Scientist: The target is a glycosyltransferase family 92 protein from Caenorhabditis nigoni, possibly just one domain: MSKAIYEYHKINELIPGPSRWNFYGKIIFMCNIADQLLLLLKDETSSMYVYMNSKDNKEPIVGLKLRQVIRIHRGNVRRNPTTNTKEGVVQVEMAGCHFVAWPHLGDANNPILKSSKNWTKSDIDQEKVRSAIGRRHETMKQFEAGGTCRKLRANRILRGKLENSPRYQLGMLWKWTSE

The starting design is a 70-residue minibinder: MTREEIFEELFRNLKAFLEALREGKLELSPEDKEEIISVLIEIFEEEDISEEIREVMFQVIKMLFEKLRQ

Co-folded model of the target and the binder:
Amino acid sequence: MSKAIYEYHKINELIPGPSRWNFYGKIIFMCNIADQLLLLLKDETSSMYVYMNSKDNKEPIVGLKLRQVIRIHRGNVRRNPTTNTKEGVVQVEMAGCHFVAWPHLGDANNPILKSSKNWTKSDIDQEKVRSAIGRRHETMKQFEAGGTCRKLRANRILRGKLENSPRYQLGMLWKWTSE
Amino acid sequence: MTREEIFEELFRNLKAFLEALREGKLELSPEDKEEIISVLIEIFEEEDISEEIREVMFQVIKMLFEKLRQ
């Protein structure tokens, strides 16, 4: 029997619609919202939110961790009608949809796996995993400097929303004068 | 500003922001919510963020996502 052949695309190439897509991404955020697992996946081209669940919601998707690299086979992509952004919808075990996950650094060849389907080490596309991990090691000082700028920007935005809220400012003044 | 001062400010701002969100004291457009989520997610996975800061950051991001879905 011939093995399935999967054609992989970068996140920026994924198009909303009826097609099923195969792609890699690094998990840079995850949380449970209602009865779905929400991931933010990133590769060297872009990032995309992905909602994951199992067929019939019989088994929760557990064991995925921040910074892991995940490979999605036959996931759907849709356009969020509220935000007009594309997002992934992965219903594991439906229509051949499945995933494999790896540790994020140094272990692309030796997975610590969470998989929705049986697999072998020969199924790992090491180049795709490395691409999803990114180029961290050569730019550590640049990452640190960029990290400071990102934190200053976050502070500016958060402080701005707080300072521009009359209800919040009045509440703070009342707390000081009452205590 | 020192790196320590930036982290202290971030922690203070995150806590104040989370409190204000819980109390309904912030008027945020959907675009505001998306911008805040975006800037926080960019730093969420970074290794120099303490677990204490990360937890408050997670709660802010989660609450903003919940409000966007409503």
């Amino acid at each position: 029997m011939s093995k399935a052949i999967y054609e992989y695309h970068k996140i920026n190439e994924l198009i909303p619609g009826p097609s099923r897509w195969n792609f890699y991404g690094k998990i840079i955020f995850m949380c449970n919202i209602a009865d779905q697992l929400l991931l933010l996946l990133k590769d060297e081209t872009s990032s995309m939110y992905v909602y994951m669940n199992s067929k019939d919601n019989k088994e929760p998707i557990v064991g995925l961790k921040l910074r892991q690299v995940i490979r999605i086979h036959r996931g759907n992509v849709r356009r969020n009608p509220t935000t007009n952004t594309k997002e992934g919808v992965v219903q594991v075990e439906m229509a051949g949809c499945h995933f494999v996950a790896w540790p994020h650094l140094g272990d692309a060849n030796n997975p610590i796996l969470k998989s929705s389907k049986n697999w072998t080490k020969s199924d790992i596309d090491q180049e795709k995993v490395r691409s999803a991990i990114g180029r961290r090691h050569e730019t550590m000082k640049q990452f640190e400097a960029g990290g400071t700028c990102r934190k200053l920007r976050a502070n500016r935005i958060l402080r701005g929303k707080l300072e521009n809220s009359p209800r919040y400012q009045l509440g703070m003044l009342w707390k000081w004068t009452s205590e | 500003m020192t790196r320590e001062e930036i982290f202290e400010e971030l922690f203070r701002n995150l806590k104040a922001f989370l409190e204000a969100l819980r109390e309904g004291k912030l008027e945020l457009s959907p675009e505001d919510k998306e911008e805040i989520i975006s800037v926080l997610i960019e730093i969420f996975e970074e290794e120099d963020i303490s677990e204490e800061i990360r937890e408050v950051m997670f709660q802010v991001i989660k609450m903003l996502f919940e409000k966007l879905r409503q």

Where does it sit?

Colleague: Its first two helices lie against a helical, positively charged stretch of the target, including R150, K151, N155, L158 and K161. Its second and third helices cover strands bearing the target's F29, I33, L40 and Y49. The structures and outcomes here are all computed, and no affinity is measured.

Scientist: What happens with P30R in the binder's second helix and E46L in the following loop?

Colleague: Predicted binding is reduced. P30 has no steady contact, but E46 forms salt bridges with the target's R150 and K151, which leucine cannot do. That may be the cost, though the mutant cannot be placed reliably.

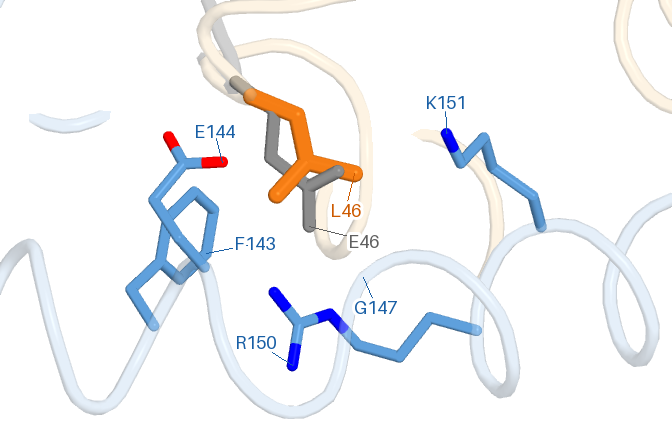
E46L near the target's R150 and K151, with the old side chain gray, the new one orange and target residues blue. These views use one predicted model apiece and draw its polar contacts as dashes; the description keeps to bonds found in a majority of the models.

Scientist: And P30R with F65I, in the third helix?

Colleague: Computed binding goes up sharply, and this becomes the working design. R30 only grazes the target's T83. I65 keeps the phenylalanine's contacts with the target's F29 and Y49 but drops I33 and L38, while the binder's E66 gains I33. A smaller hydrophobic group may let the helix settle better, though neither edit is isolated.

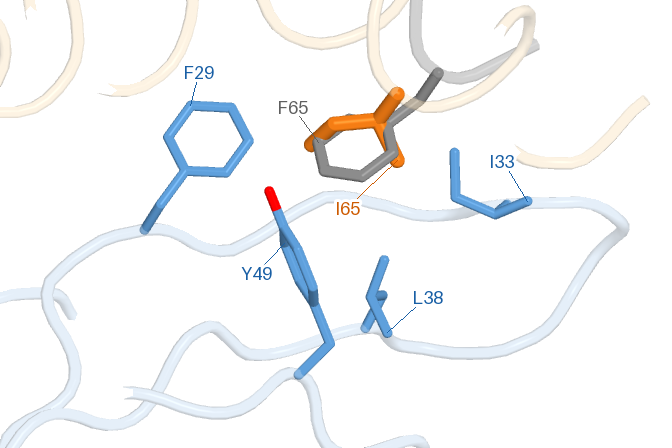
F65I among the target's F29, I33, L38 and Y49.

Scientist: From there, what about L10N in the first helix and F58I in the third?

Colleague: Predicted binding is greatly reduced. N10 still hydrogen-bonds to the target's N155, but the binder's I6, F7 and E9 each lose a contact. F58 rests against the target's F29 and C31, whereas I58 makes no lasting contact. Both sides of the interface seem to loosen.

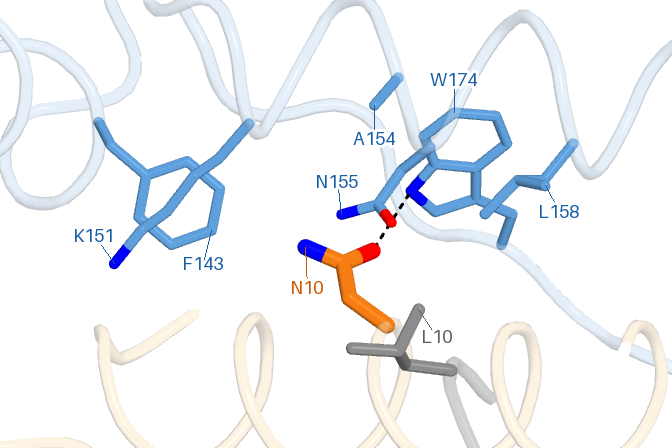
L10N beside the target's K151, N155 and L158.

Scientist: How does R30K fare with L68K, near the binder's C-terminus?

Colleague: Computed binding goes down. Position 30 stays positive and shifts its faint contact from the target's T83 to T82. Residue 68 brushes both threonines before and after. Such marginal contacts don't explain the decline.

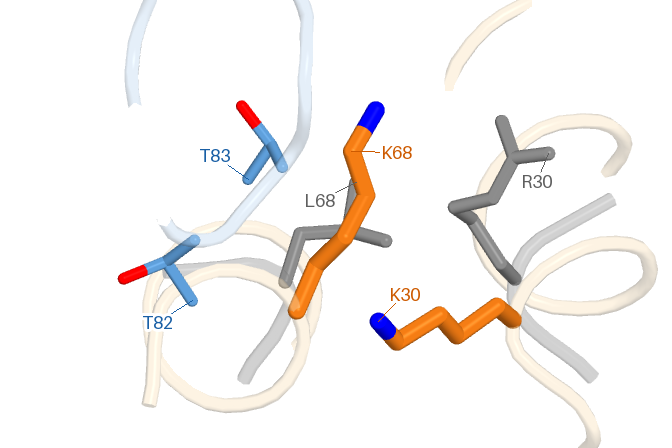
R30K and L68K near the target's T82 and T83.

Scientist: Suppose the edits are N13E, in the first helix, and E46D?

Colleague: Predicted binding is essentially unchanged, so the working design stays. E13 trades a hydrogen bond to the target's N155 for a salt bridge with R159. D46 loses contact with the target's F143 but keeps both salt bridges, suggesting that charge matters more than length there.

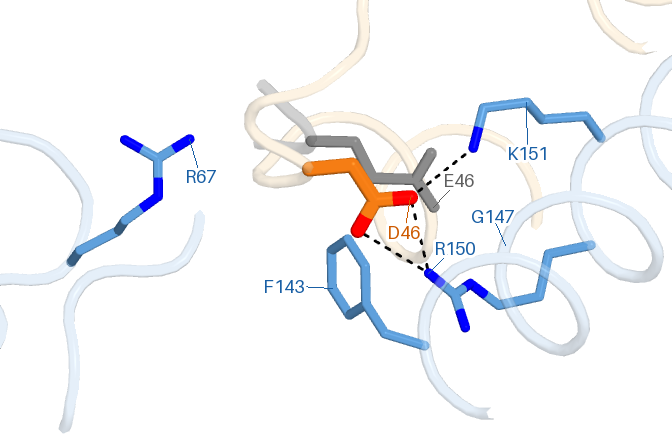
E46D near the target's F143, R150 and K151.

Scientist: What do F7I in the first helix and E66A in the third do?

Colleague: The pair is predicted to be strongly deleterious. I7 still meets the target's K151, as F7 does, while A66 loses the glutamate's contact with the target's I33. Both side chains are smaller, so reduced packing could contribute at either site.

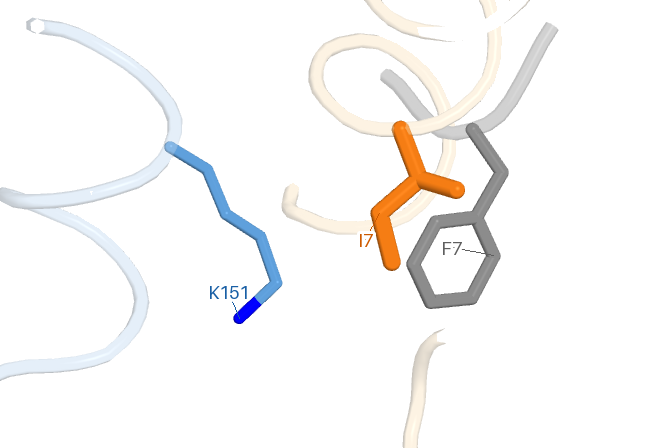
F7I beside the target's K151.

Scientist: And L28F, in the first loop, with K62Y in the third helix?

Colleague: Computed binding falls steeply, leaving no dependable pose. In the working design, L28 lies against the target's K161, while K62 touches C31 and I33 and hydrogen-bonds to the backbone of N32. Rigid rings may fit poorly in place of these flexible chains.

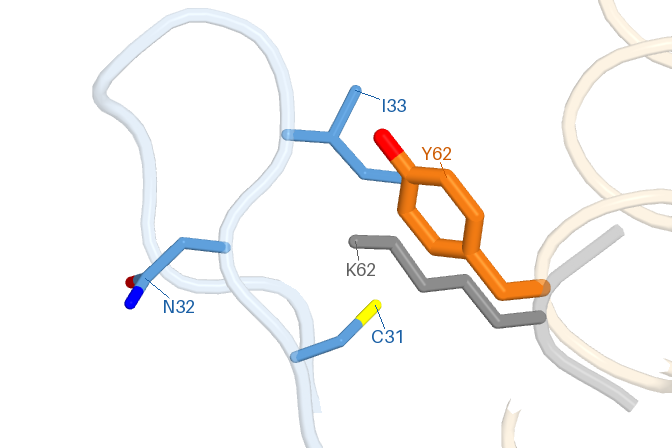
K62Y near the target's C31, N32 and I33.

Scientist: What comes of I43L, at the end of the second helix, plus E66D?

Colleague: Predicted binding is much reduced, and the mutant's placement is uncertain. I43 normally nestles against the target's R150 and K151, and E66 against I33. The chemistry is conserved, so altered branching or shorter reach may be responsible.

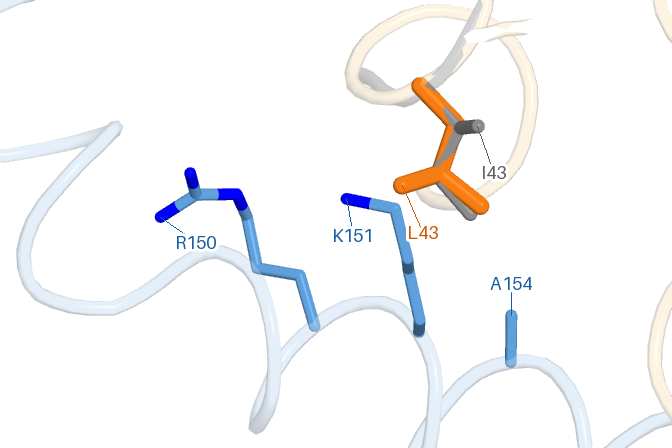
I43L beside the target's R150, K151 and A154.

Scientist: How about two arginines, F7R and L68R?

Colleague: Computed binding goes down a long way. R7 keeps contact with the target's K151 but brings positive charge to an already positive surface. R68 adds only a glancing contact with the target's Y49, and the binder's R69 loses its salt bridge to the target's E87. Either change could matter.

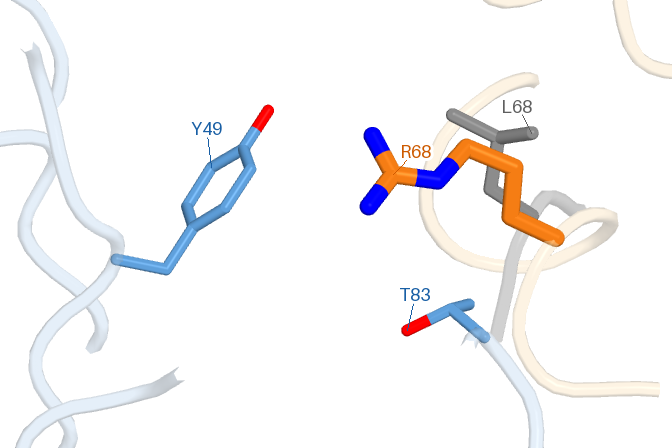
L68R near the target's Y49 and T83.

Scientist: What if K62Y is paired with R69G, at the end of the third helix?

Colleague: That is predicted to be highly deleterious, with no trustworthy pose. Glycine cannot supply R69's hydrogen bond to the target's Y51 or its salt bridge with E87. Both mutants carrying K62Y fare badly, which casts suspicion on replacing that lysine without isolating it.

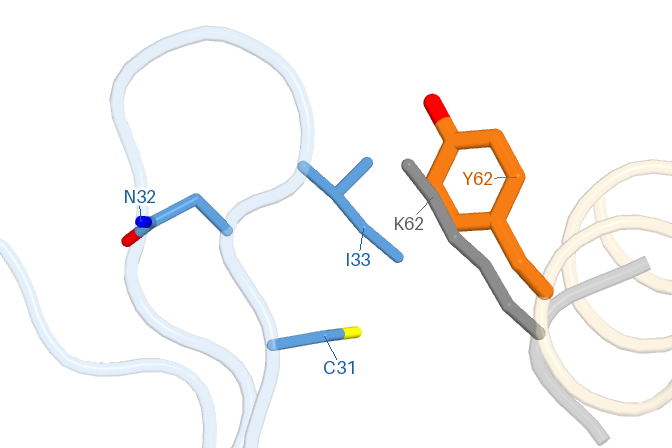
K62Y with the target's C31, N32 and I33.

Scientist: And two valines, E9V in the first helix and I65V?

Colleague: Predicted binding drops substantially. V9 still touches the target's N155 but gives up the salt bridge with R159. V65 loses the target's F29 and only skims I33, L38 and Y49, so it may be too small for this patch.

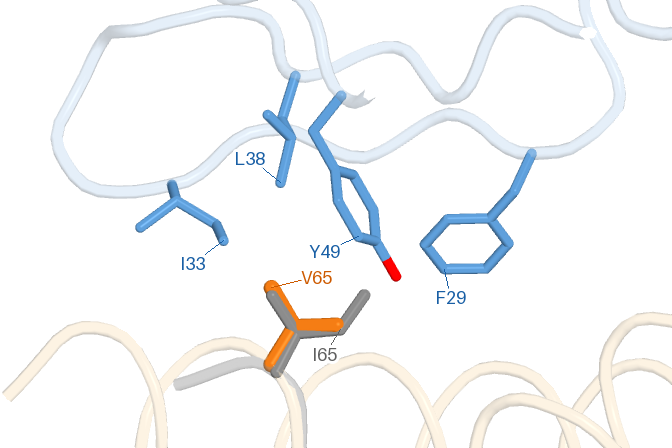
I65V among the target's F29, I33, L38 and Y49.

Scientist: What about F58H with I65F, which restores the original phenylalanine?

Colleague: Predicted binding is reduced. H58 keeps the target's F29 and C31 and adds a hydrogen bond to the M30 backbone. F65 gains the target's I33 and L38 but loses F29, and the binder's E66 and R69 lose their contacts with I33 and E87, respectively. That fits isoleucine being the better size, although F58H clouds the comparison.

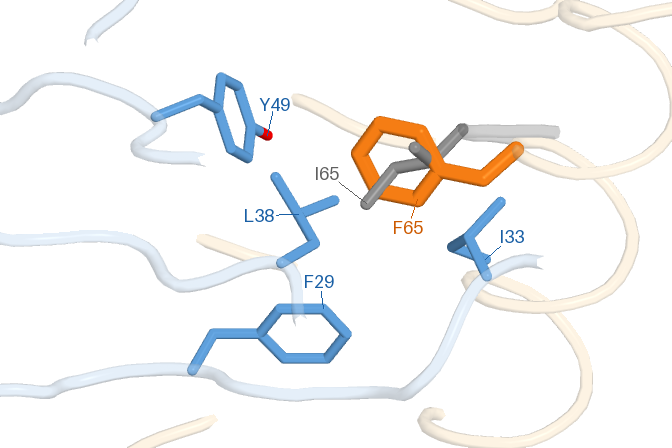
I65F beside the target's F29, I33, L38 and Y49.

Scientist: How does the binder take I41Y, in the second helix, with E46R?

Colleague: Computed binding goes down heavily, and no pose can be assigned with confidence. I41 sits against the target's I28, F29 and L40, where tyrosine may be too large. E46R reverses the charge facing the target's R150 and K151, plausibly turning attraction into repulsion.

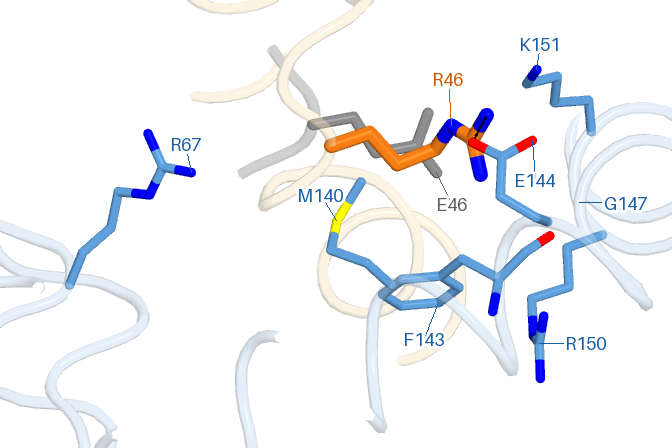
E46R near the target's R67, R150 and K151.

Scientist: And E35I with L40Y, both in the binder's second helix?

Colleague: Predicted binding is far weaker. I35 keeps the glutamate's contact with the target's I157. The binder's L40 lightly touches the target's A154 and L158, while Y40 grazes only L158. The binder shifts and its first helix loses contacts with K151 and N155, perhaps to make room for the ring.

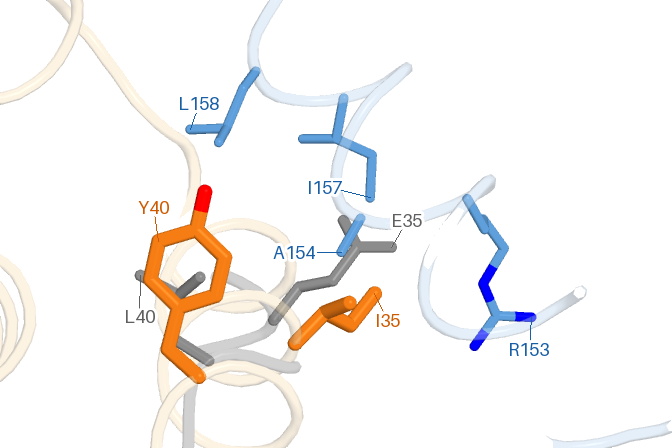
E35I and L40Y near the target's A154, I157 and L158.

Scientist: What happens with G24W, in the first loop, and I41H?

Colleague: The combination is predicted to be beneficial and becomes the working design. H41 loses the target's I28, keeps F29 and L40, and gains a hydrogen bond to Y49, suggesting that a compact polar ring suits this spot. W24 keeps glycine's backbone hydrogen bond to the target's R167, and the binder's K25 gains one with Y168. Either edit could account for the gain.

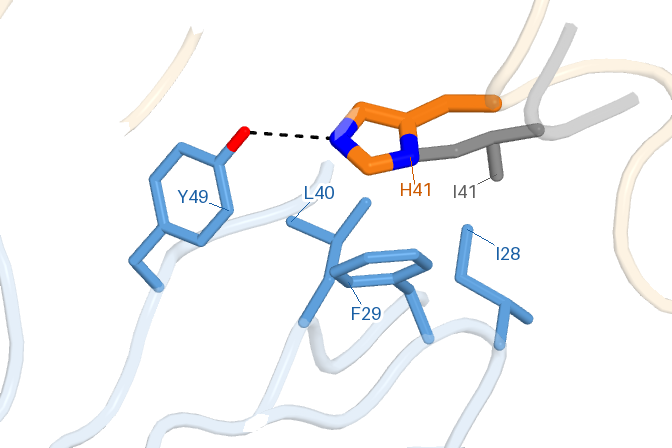
I41H among the target's I28, F29, L40 and Y49.

Scientist: On that design, what about A16D in the first helix and W24Y?

Colleague: Computed binding goes down markedly. D16 swaps light contacts with the target's L162 and Y168 for a salt bridge with R159, and Y24 keeps the backbone bond to R167. The binder's R12 now lies near that positive R159, while I36 and V39 each lose a contact. These changes may outweigh the new bridge.

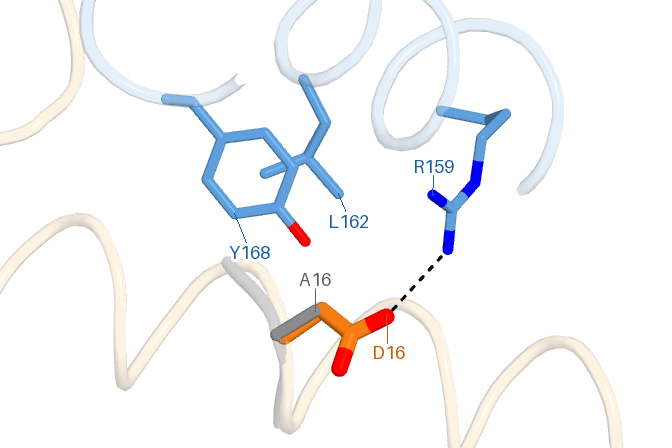
A16D near the target's R159, L162 and Y168.

Scientist: And F17M in the first helix with I37Y in the second?

Colleague: Predicted binding is severely reduced, and the pose is unresolved. F17 covers the target's L158, K161 and L162, which methionine may do less well. I37 only brushes the target's Y49, and a tyrosine there could crowd the interface.

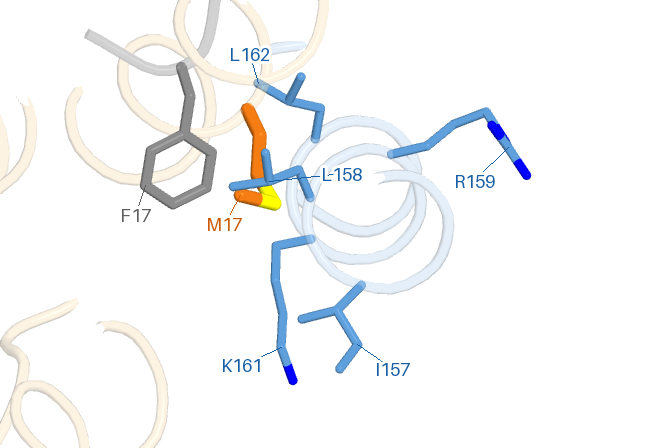
F17M, laid onto the earlier design's pose, near the target's L158, K161 and L162.

Scientist: Which design is best overall?

Colleague: The one carrying G24W, P30R, I41H and F65I. Its modelled interface is confident, and its predicted binding is greatly improved over the start: MTREEIFEELFRNLKAFLEALREWKLELSREDKEEIISVLHEIFEEEDISEEIREVMFQVIKMLIEKLRQ

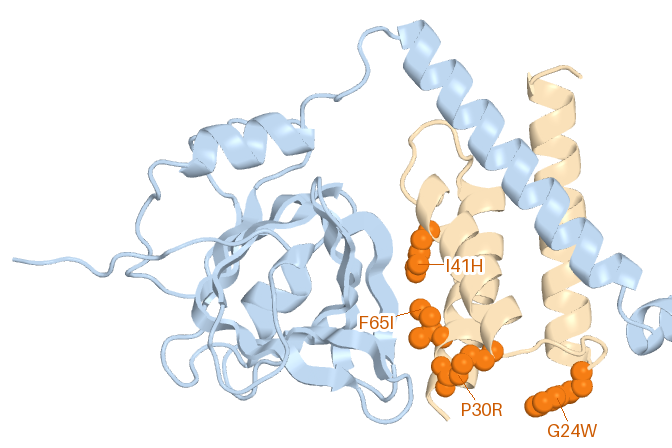
The final complex, with the target pale blue, the binder pale orange and side chains differing from the start as orange spheres.

Scientist: So what does this target want from a binder?

Colleague: With the caution that every edit comes paired, the predictions favor acids facing its positive helix: E or D at binder position 46 for R150 and K151, and E9 for R159. Alongside them, they favor hydrophobic packing from the binder's F7, F17, L28 and I43.

Over the strands, they favor the binder's F58 and a medium-sized I65, with H41 hydrogen-bonding to the target's Y49. The binder's long, charged K62, E66 and R69 reach the target's N32, I33, Y51 and E87. W24 and R30 belong to improved pairs, though their side chains have no clear role.

The predictions argue against removing or reversing the charge at 46, shrinking 58, 66 or 69, going down to valine at 65, and placing tyrosine at 37, 40, 41 or 62.